Recognition of an Amycolatopsis excisionase family protein by a nanobody

A leucine near the end of a helix offered both its side chain and its backbone to a nanobody (VHH) designed against an excisionase family DNA binding protein from Amycolatopsis. Around it lay helical surface, rich in leucine and methionine, and loops bearing arginines. All structures and effects on binding described here were computed, not measured.

Target sequence: MRIATRAGRPAHYTISQAASMLGVGEPRIHRAIRLGTLRAERRNGRLVIPAPALIKLLGRPMVGGAG

Starting nanobody: QVQLVESGGGLVQTGGSLRLSCAASGRTSSILAMGWFRQAPGKEREFVSSIVLLGDIMFYANSVKGRFTISRDNAKNTVYLQMNSLKAEDTAVYYCAANTRGLYGVIPAATYDYWGQGTQVTVSS

This is the structural model for those sequences.
């Protein structure tokens, strides 16, 4: 699978931004982080999601399950 | 409800180009991703490309990378598939698809809850 992103997009997403992008509640994002299915980092004391981690999650070939 | 209408299919020679369009109407504010699938006779429907609308994140099947480009027009709720360097194996009915119920992945057809009726693309030598 080839993945492309537009120039000028953020290198990291907040929890709120990731939730909005995927159409899910923030608790679902926190659960994915806790279970290790979505990588997160701390930046300036705040938990953020690197763009590559979000793209990797979305680009998996499996049928979407509950997370 | 969401309705999707594909257009732009046709007959083209190997090496040629076509641009497909998918116009979305209805409750389009609920759409999280739009994509393209294709189905050749006797085969299962396969993923071609998709775009996650928030963030404009684009995904491509390996078989089309470098040849096909997905894009969108925000003002018109329309997604495009520019298909270049067409090959005979690209011959198929192309379907537009949309997800409105939450994204857990972009590749499985089951991810998408709305589908267009399809547009035929035929690549001849």
């Amino acid at each position: 699978m080839r993945i492309a992103t537009r120039a000028g997009r953020p290198a990291h997403y907040t929890i709120s931004q990731a939730a909005s992008m995927l159409g899910v509640g923030e608790p679902r994002i926190h659960r994915a982080i806790r279970l290790g299915t979505l990588r997160a980092e701390r930046r300036n004391g705040r938990l953020v999601i690197p763009a590559p981690a979000l793209i990797k999650l979305l680009g998996r070939p499996m049928v979407g399950g509950a997370g | 409800q969401v309705q999707l209408v594909e257009s732009g299919g046709g007959l083209v020679q190997t090496g040629g180009s076509l641009r497909l369009s998918c116009a979305a109407s209805g409750r389009t504010s609920s759409i999280l991703a739009m994509g393209w699938f294709r189905q050749a006779p006797g085969k299962e429907r396969e993923f071609v490309s998709s775009i996650v609308l928030l963030g404009d994140i684009m995904f491509y099947a390996n078989s089309v990378k470098g040849r096909f480009t997905i894009s969108r027009d925000n003002a018109k709720n329309t997604v495009y598939l520019q298909m270049n360097s067409l090959k005979a194996e690209d011959t198929a009915v192309y379907y537009c698809a949309a997800n409105t119920r939450g994204l857990y992945g972009v590749i499985p057809a089951a991810t998408y809850d709305y589908w267009g009726q399809g547009t035929q693309v035929t690549v001849s030598s």

Residues are numbered sequentially along each chain, without an antibody numbering scheme. Initially, the binder's CDR2 lay against target Met21 and Ile55, while CDR3 made backbone hydrogen bonds with target Leu22 and Leu58. Every edit was made to the binder, and each variant was compared with the parent, the best design up to that point.

The first variant combined I31N in CDR1 with G105S in CDR3. Ile31 had no steady contact with the target, and Gly105 only grazed target Leu58. The variant's predicted affinity rose above that of the starting design, and it became the parent. Asn31 also made no lasting contact, whereas Ser105 hydrogen-bonded to the backbone of target Leu58 and Arg60. A small hydroxyl reaching the main chain was the likelier source of the gain, although the edits were not separated.

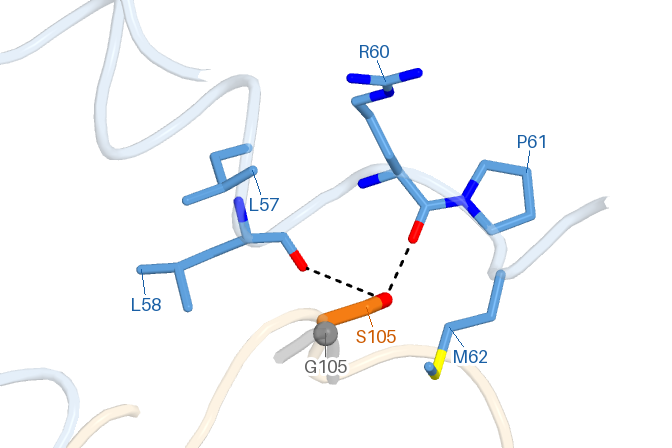
G105S beside target Leu58 and Arg60, with the old side chain in gray, the new one in orange and target residues in blue. These views use one predicted model apiece and draw its polar contacts as dashes; the discussion ignores those that don't recur across predictions.

Y104F removed the hydroxyl from a CDR3 tyrosine that hydrogen-bonded to target Arg28. The predicted effect on binding was neutral, and the parent was kept. Phe104 packed against target Arg28 and Gly64, suggesting that the hydrogen bond was dispensable with a ring still in place.

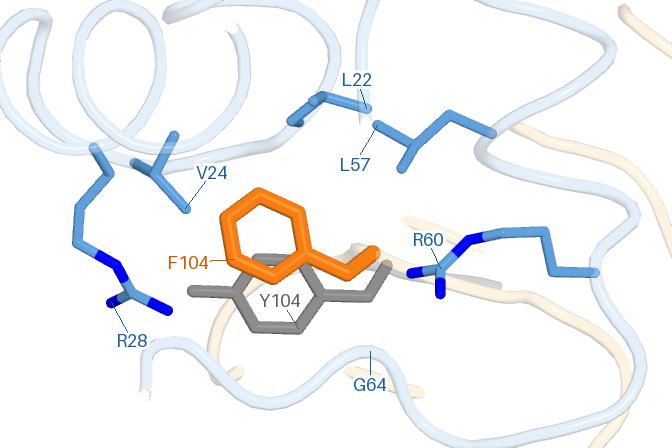
Y104F with target Val24, Arg28 and Gly64.

L32F enlarged a CDR1 residue that rested on target Leu22 and Gly23. The binder was expected to grip more loosely than the parent, and the edit was dropped. Phe32 kept Leu22 but traded Gly23 for target Leu58, while binder Leu103 lost Leu58 and Tyr104 lost its hydrogen bond. The bulky ring may have crowded the neighboring CDR3.

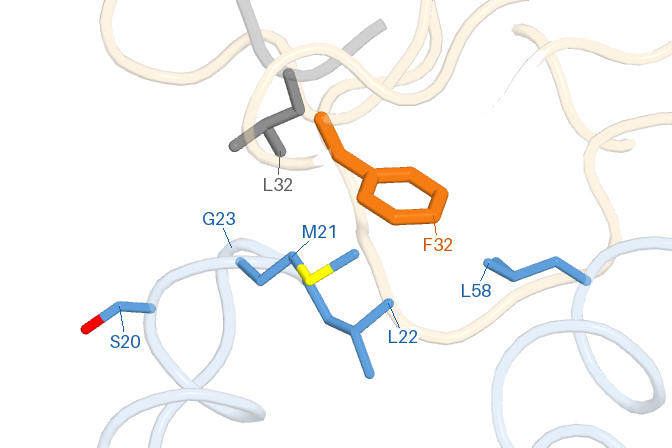
L32F with target Leu22, Gly23 and Leu58.

G55N in CDR2 was paired with Y104R. Gly55 lightly touched target Arg9, and Tyr104 held its hydrogen bond to target Arg28. Predicted affinity turned out far lower, and neither edit was kept. The model could not place this binder reliably, leaving no contacts to interpret. Repulsion between the new arginine and target Arg28 was plausible, but so was a cost of replacing the flexible glycine.

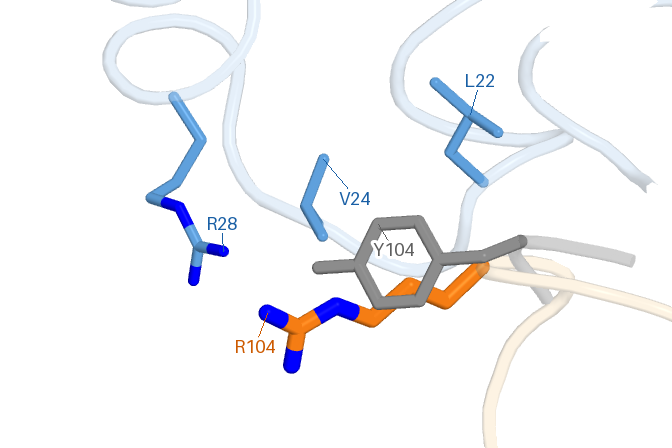
Y104R with target Leu22, Val24 and Arg28.

L32V shortened the leucine lying on target Leu22 and Gly23. The variant's computed affinity climbed above the parent's, and the edit was carried forward. Val32 retained both contacts, and binder Val52 gained target Leu58, although Leu103 lost some packing and Tyr104 its hydrogen bond. The contacts alone did not explain the gain, but the trend from phenylalanine through leucine to valine suggested that space here was limited.

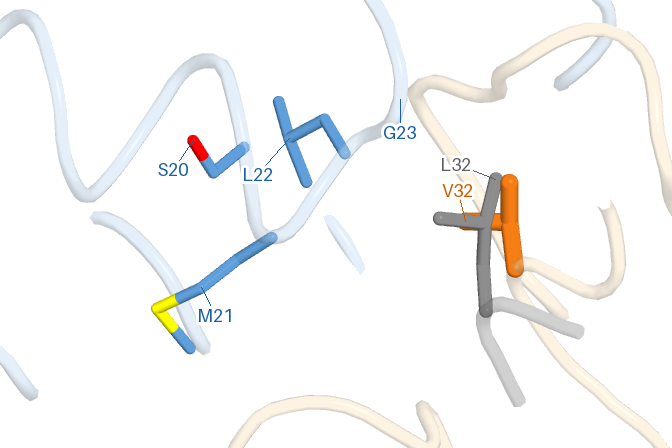
L32V with target Met21, Leu22 and Gly23.

S105G and I107T changed two CDR3 residues together. Ser105 bonded to the target backbone at Leu58 and Arg60, and Ile107 covered target Gly59, Arg60 and Pro61. The modelled effect was detrimental, so the parent stood. Both new residues merely brushed the target, and the binder shifted position. Losing either the hydroxyl or the nonpolar cover could have loosened the loop.

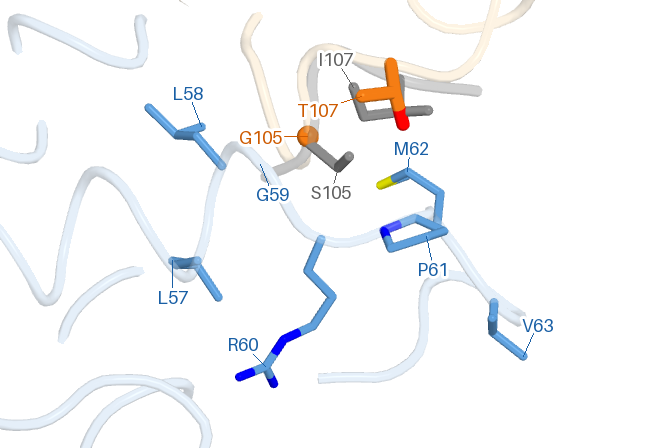
S105G and I107T along target Leu58 through Met62.

L54F and D56P both fell in CDR2, where Leu54 packed against target Ser20 and Met21 and Asp56 made a backbone hydrogen bond with target Arg9. The binder was predicted to hold far more loosely, and the pair was discarded. Phe54 hardly reached the leucine's partners, and Pro56 lay against target Arg6 without the hydrogen bond. An ill-fitting ring or a backbone constrained by proline might have been responsible.

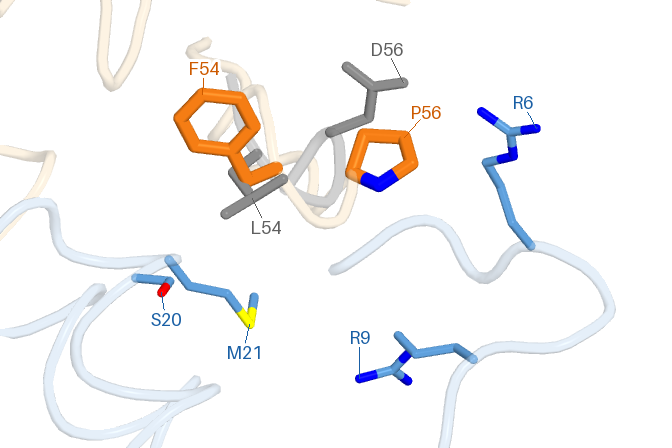
L54F and D56P with target Arg6, Arg9, Ser20 and Met21.

F59L replaced a CDR2 ring that spanned target Met1, Ile55, Leu58 and Gly59. Computed affinity was essentially unchanged, and the parent kept its phenylalanine. The new leucine packed only against target Leu58, so nonpolar contact with that residue was perhaps most of what this position needed.

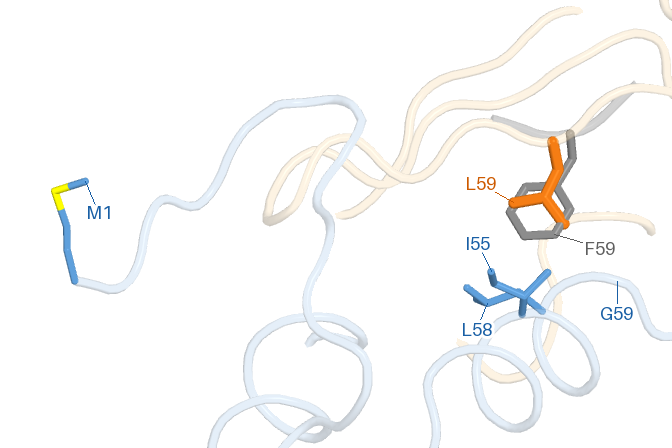
F59L with target Met1, Ile55, Leu58 and Gly59.

S105W was combined with T111N, also in CDR3. Ser105 had its two bonds to the target backbone, while Thr111 skimmed target Gly64 and Gly65. The variant's predicted affinity sank far below the parent's, and it was set aside. Trp105 lay on target Arg60 and Met62 without those bonds, binder Ile107 lost target Gly59 and Arg60, and Asn111 found no stable partner. The indole probably displaced its neighbor, though a contribution from T111N could not be excluded.

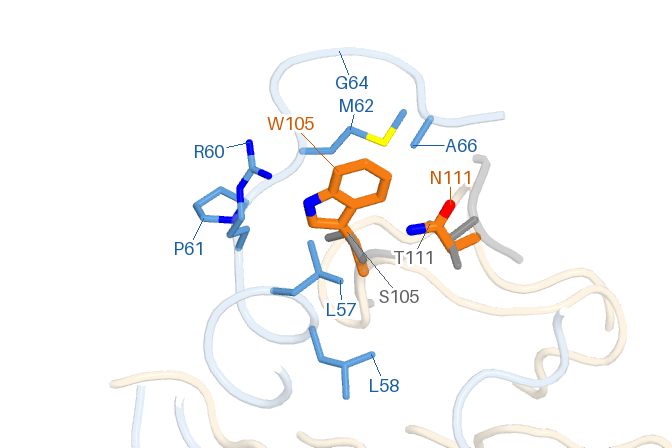
S105W and T111N with target Leu58, Arg60, Met62 and Gly64.

G55F and I107V altered a glycine whose backbone bonded to target Arg9 and the isoleucine over target Gly59 to Pro61. Their predicted effect was strongly detrimental, and neither was retained. Val107 preserved the isoleucine's contacts, while Phe55 gave up the hydrogen bond and packed against target Pro10, Tyr13 and Met21. Suspicion fell mainly on the loss of glycine, which permits backbone shapes that other residues resist.

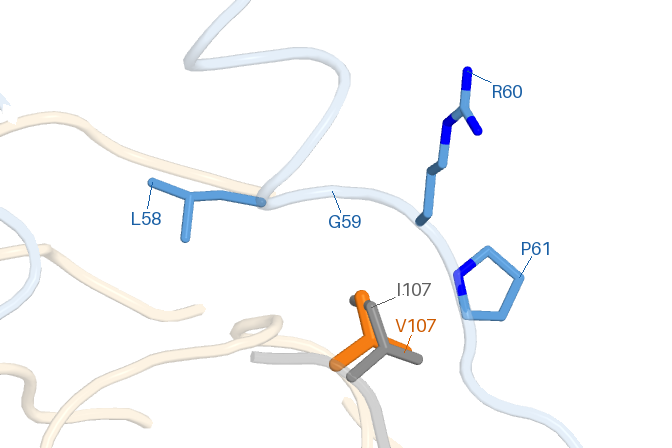
I107V with target Gly59, Arg60 and Pro61.

S105E put a negative charge in place of the serine bonded to the backbone of target Leu58 and Arg60. The binder was expected to grip less tightly, and serine stayed. Glu105 formed a salt bridge with target Arg60, but the backbone bonds vanished and binder Ile107 again lost target Gly59 and Arg60. The charge pair apparently could not repay the loss of close fit.

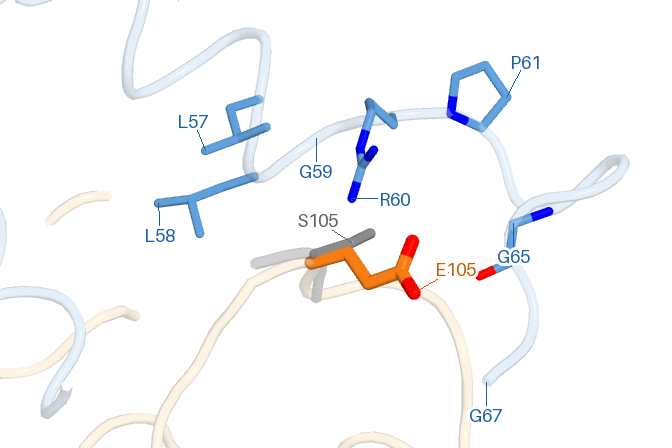
S105E with target Leu58, Gly59 and Arg60.

I57V in CDR2 accompanied Y104L. Ile57 rested on target Met21, and Tyr104 now lay against target Arg28 and Ala66. Modelled affinity came out about the same, leaving the parent in place. Val57 still touched Met21 and Leu104 still touched Arg28. Smaller nonpolar residues seemed adequate for both contacts, unless opposing effects had cancelled.

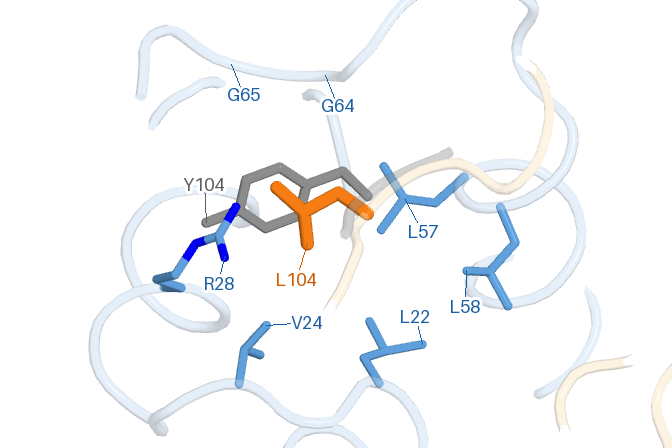
Y104L with target Leu22, Val24 and Arg28.

R101H and L103I changed CDR3 where Arg101 grazed target Gly23 and Ala66 and Leu103 paired its backbone with that of target Leu22. The variant's computed affinity fell far below the parent's, and it was abandoned. His101 remained peripheral, but the backbone bond of Ile103 moved to target Met21, and binder Val32 lost target Leu22 and Gly23. Branching close to the backbone may have pushed the loop out of register, although L103I was never tried alone.

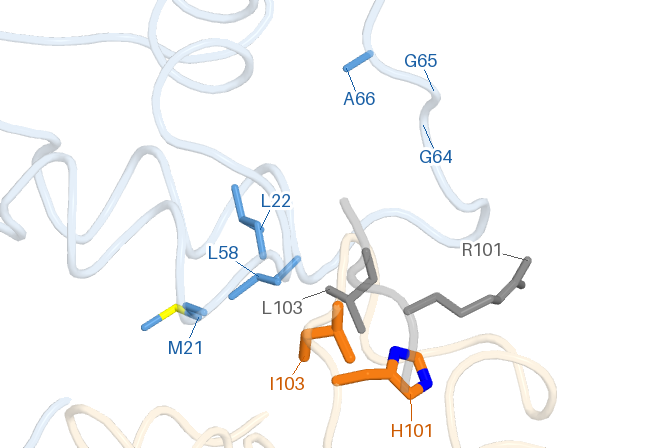
R101H and L103I with target Met21, Leu22 and Ala66.

S105R introduced a long, positive side chain for the serine bonded to the main chain of target Leu58 and Arg60. The predicted effect was severely detrimental, and the edit was rejected. Arg105 bonded to the backbone of target Leu57 but sat close to the like charge of target Arg60, and binder Ile107 lost the same two contacts as with glutamate. Length probably hurt in both variants, with repulsion adding to the cost here.

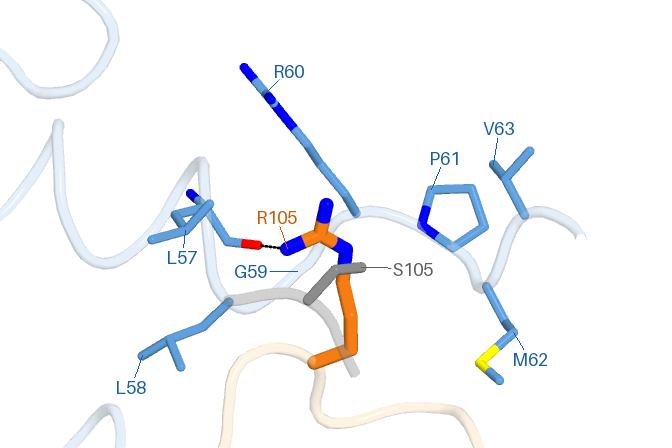
S105R with target Leu57, Leu58 and Arg60.

D56N was made together with Y104F. Asp56 had its backbone hydrogen bond with target Arg9, and Tyr104 packed against target Arg28 and Ala66. The binder was predicted to grip more tightly, and this variant became the parent. Asn56 only brushed target Thr5, whereas Phe104 settled among target Leu22, Val24, Ile29, Leu57 and Arg28. Burying a ring with no hydroxyl in this largely nonpolar pocket was an attractive explanation. Yet Y104F alone had been neutral in an earlier parent, so the gain may have depended on D56N or on the intervening L32V.

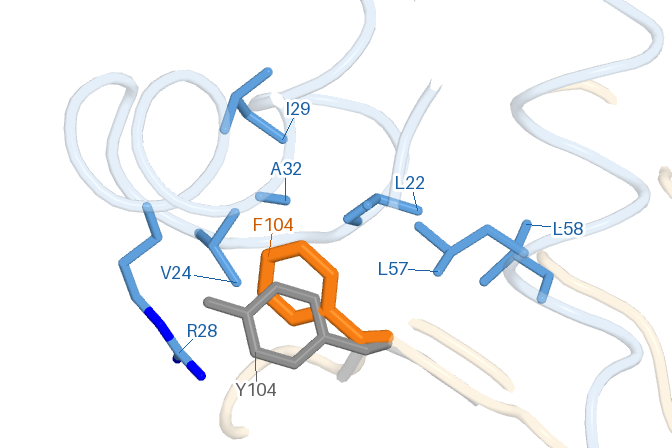
Y104F with target Leu22, Val24, Arg28, Ile29 and Leu57.

F104Y and S105G restored two starting residues, replacing the ring in that pocket and the serine bonded to the backbone of target Arg60. Predicted affinity turned out lower, and the parent was retained. Tyr104 hydrogen-bonded to target Arg28 but lost the nonpolar pocket contacts, and Gly105 scarcely touched target Leu58. Either loss could have accounted for the decline.

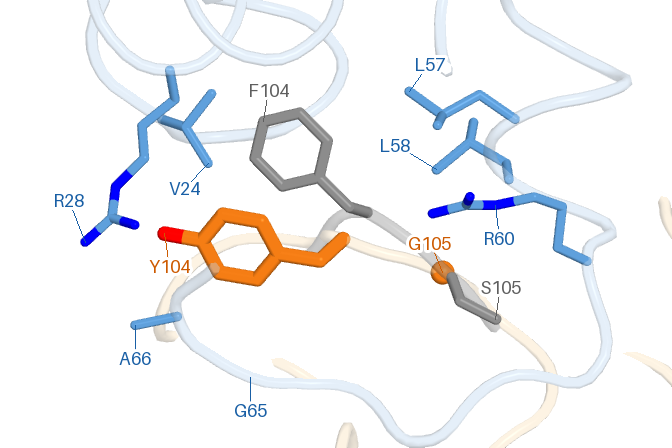
F104Y and S105G with target Val24, Arg28, Leu58 and Arg60.

I57D placed a carboxylate where isoleucine packed against target Met21 and Ile55. The variant's modelled affinity dropped far below the parent's, and it went no further. Asp57 gained a salt bridge with target Arg9 and still touched Met21, but lost Ile55. Stripping water from a charge on this nonpolar patch probably cost more than the bridge returned.

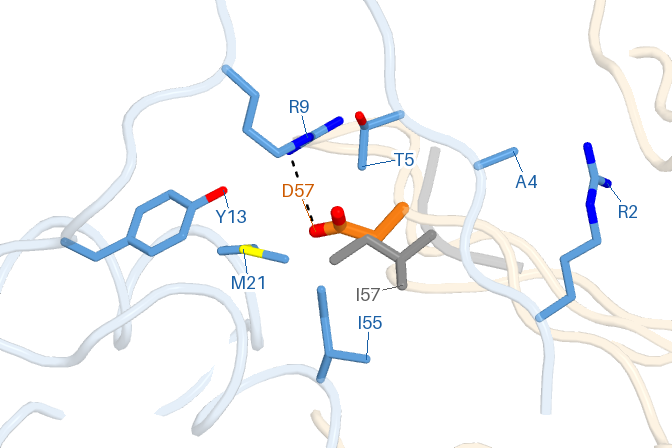
I57D with target Arg9, Met21 and Ile55.

I57V and S105Q replaced the isoleucine on target Met21 and Ile55 and the serine bonded to the backbone of target Arg60. The computed effect was unfavorable, and neither edit was adopted. Val57 kept only Met21. Gln105 bonded to the backbone of target Arg60 and Pro61, but binder Ile107 lost Arg60. Since valine had appeared tolerable earlier, the longer residue at 105 was the likelier, though unproven, cause.

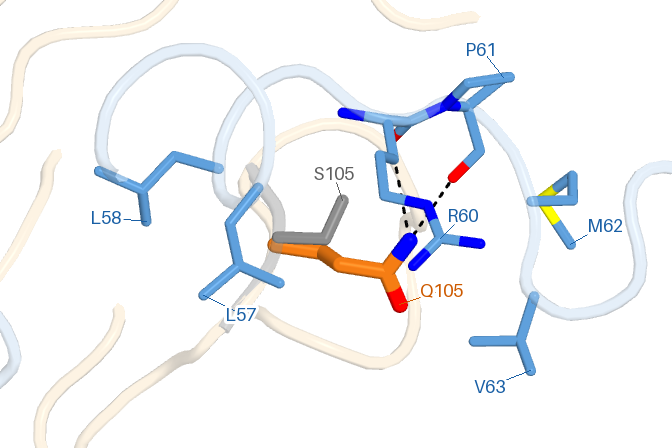
S105Q with target Leu58, Arg60 and Pro61.

I57L exchanged the isoleucine on target Met21 and Ile55 for its isomer. The binder was expected to hold about as tightly as the parent, which remained in place. The leucine packed against target Met21 and Arg9, suggesting that nonpolar character mattered more here than exact shape.

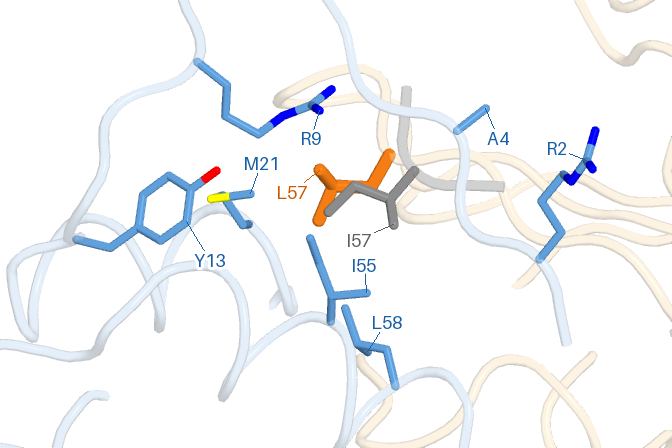
I57L with target Arg9, Met21 and Ile55.

The best design overall carried I31N, L32V, D56N, Y104F and G105S. Its interface was modelled with confidence, and its predicted binding was far better than that of the starting nanobody.

Final nanobody: QVQLVESGGGLVQTGGSLRLSCAASGRTSSNVAMGWFRQAPGKEREFVSSIVLLGNIMFYANSVKGRFTISRDNAKNTVYLQMNSLKAEDTAVYYCAANTRGLFSVIPAATYDYWGQGTQVTVSS

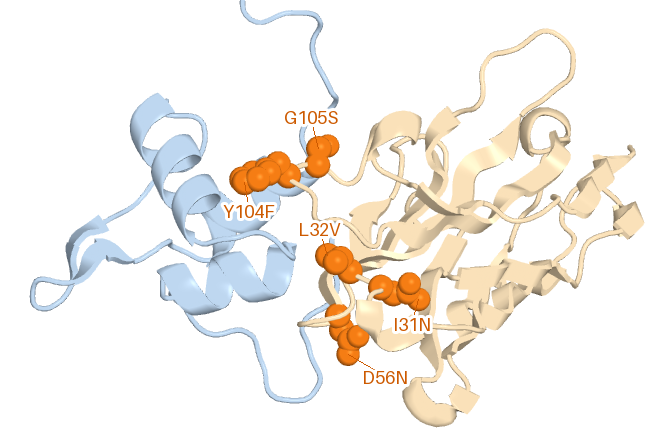
The final complex, with the target in pale blue, the binder in pale orange and side chains that differ from the start as orange spheres.

For this target, the predictions favored a close-fitting CDR3 held by backbone hydrogen bonds from binder Leu103 and Val106 to target Leu22 and Leu58. Between these anchors, they favored a nonpolar residue at 104, with phenylalanine filling the pocket beside target Arg28 in the best design, and a small serine at 105 to reach the backbone of target Arg60. Binder Ile107 covered target Gly59 to Pro61, and Pro108 met target Met62. Elsewhere, the preferred binder had a compact valine at 32 against target Leu22 and Gly23, leucine at 54 on target Ser20 and Met21, glycine at 55, an aliphatic residue at 57 on target Met21, and phenylalanine or leucine at 59 on target Leu58.

The predictions argued against bulk at binder positions 32 and 105, and charge at 57 and 105. Less certainly, because the edits came in pairs, they disfavored replacing Gly55 or Leu103, reshaping CDR2 with phenylalanine at 54 and proline at 56, and placing arginine at 104. Although the target's arginines invited salt bridges, both edits that formed one weakened predicted binding, and the model preferred snug nonpolar packing supported by hydrogen bonds to the target's backbone.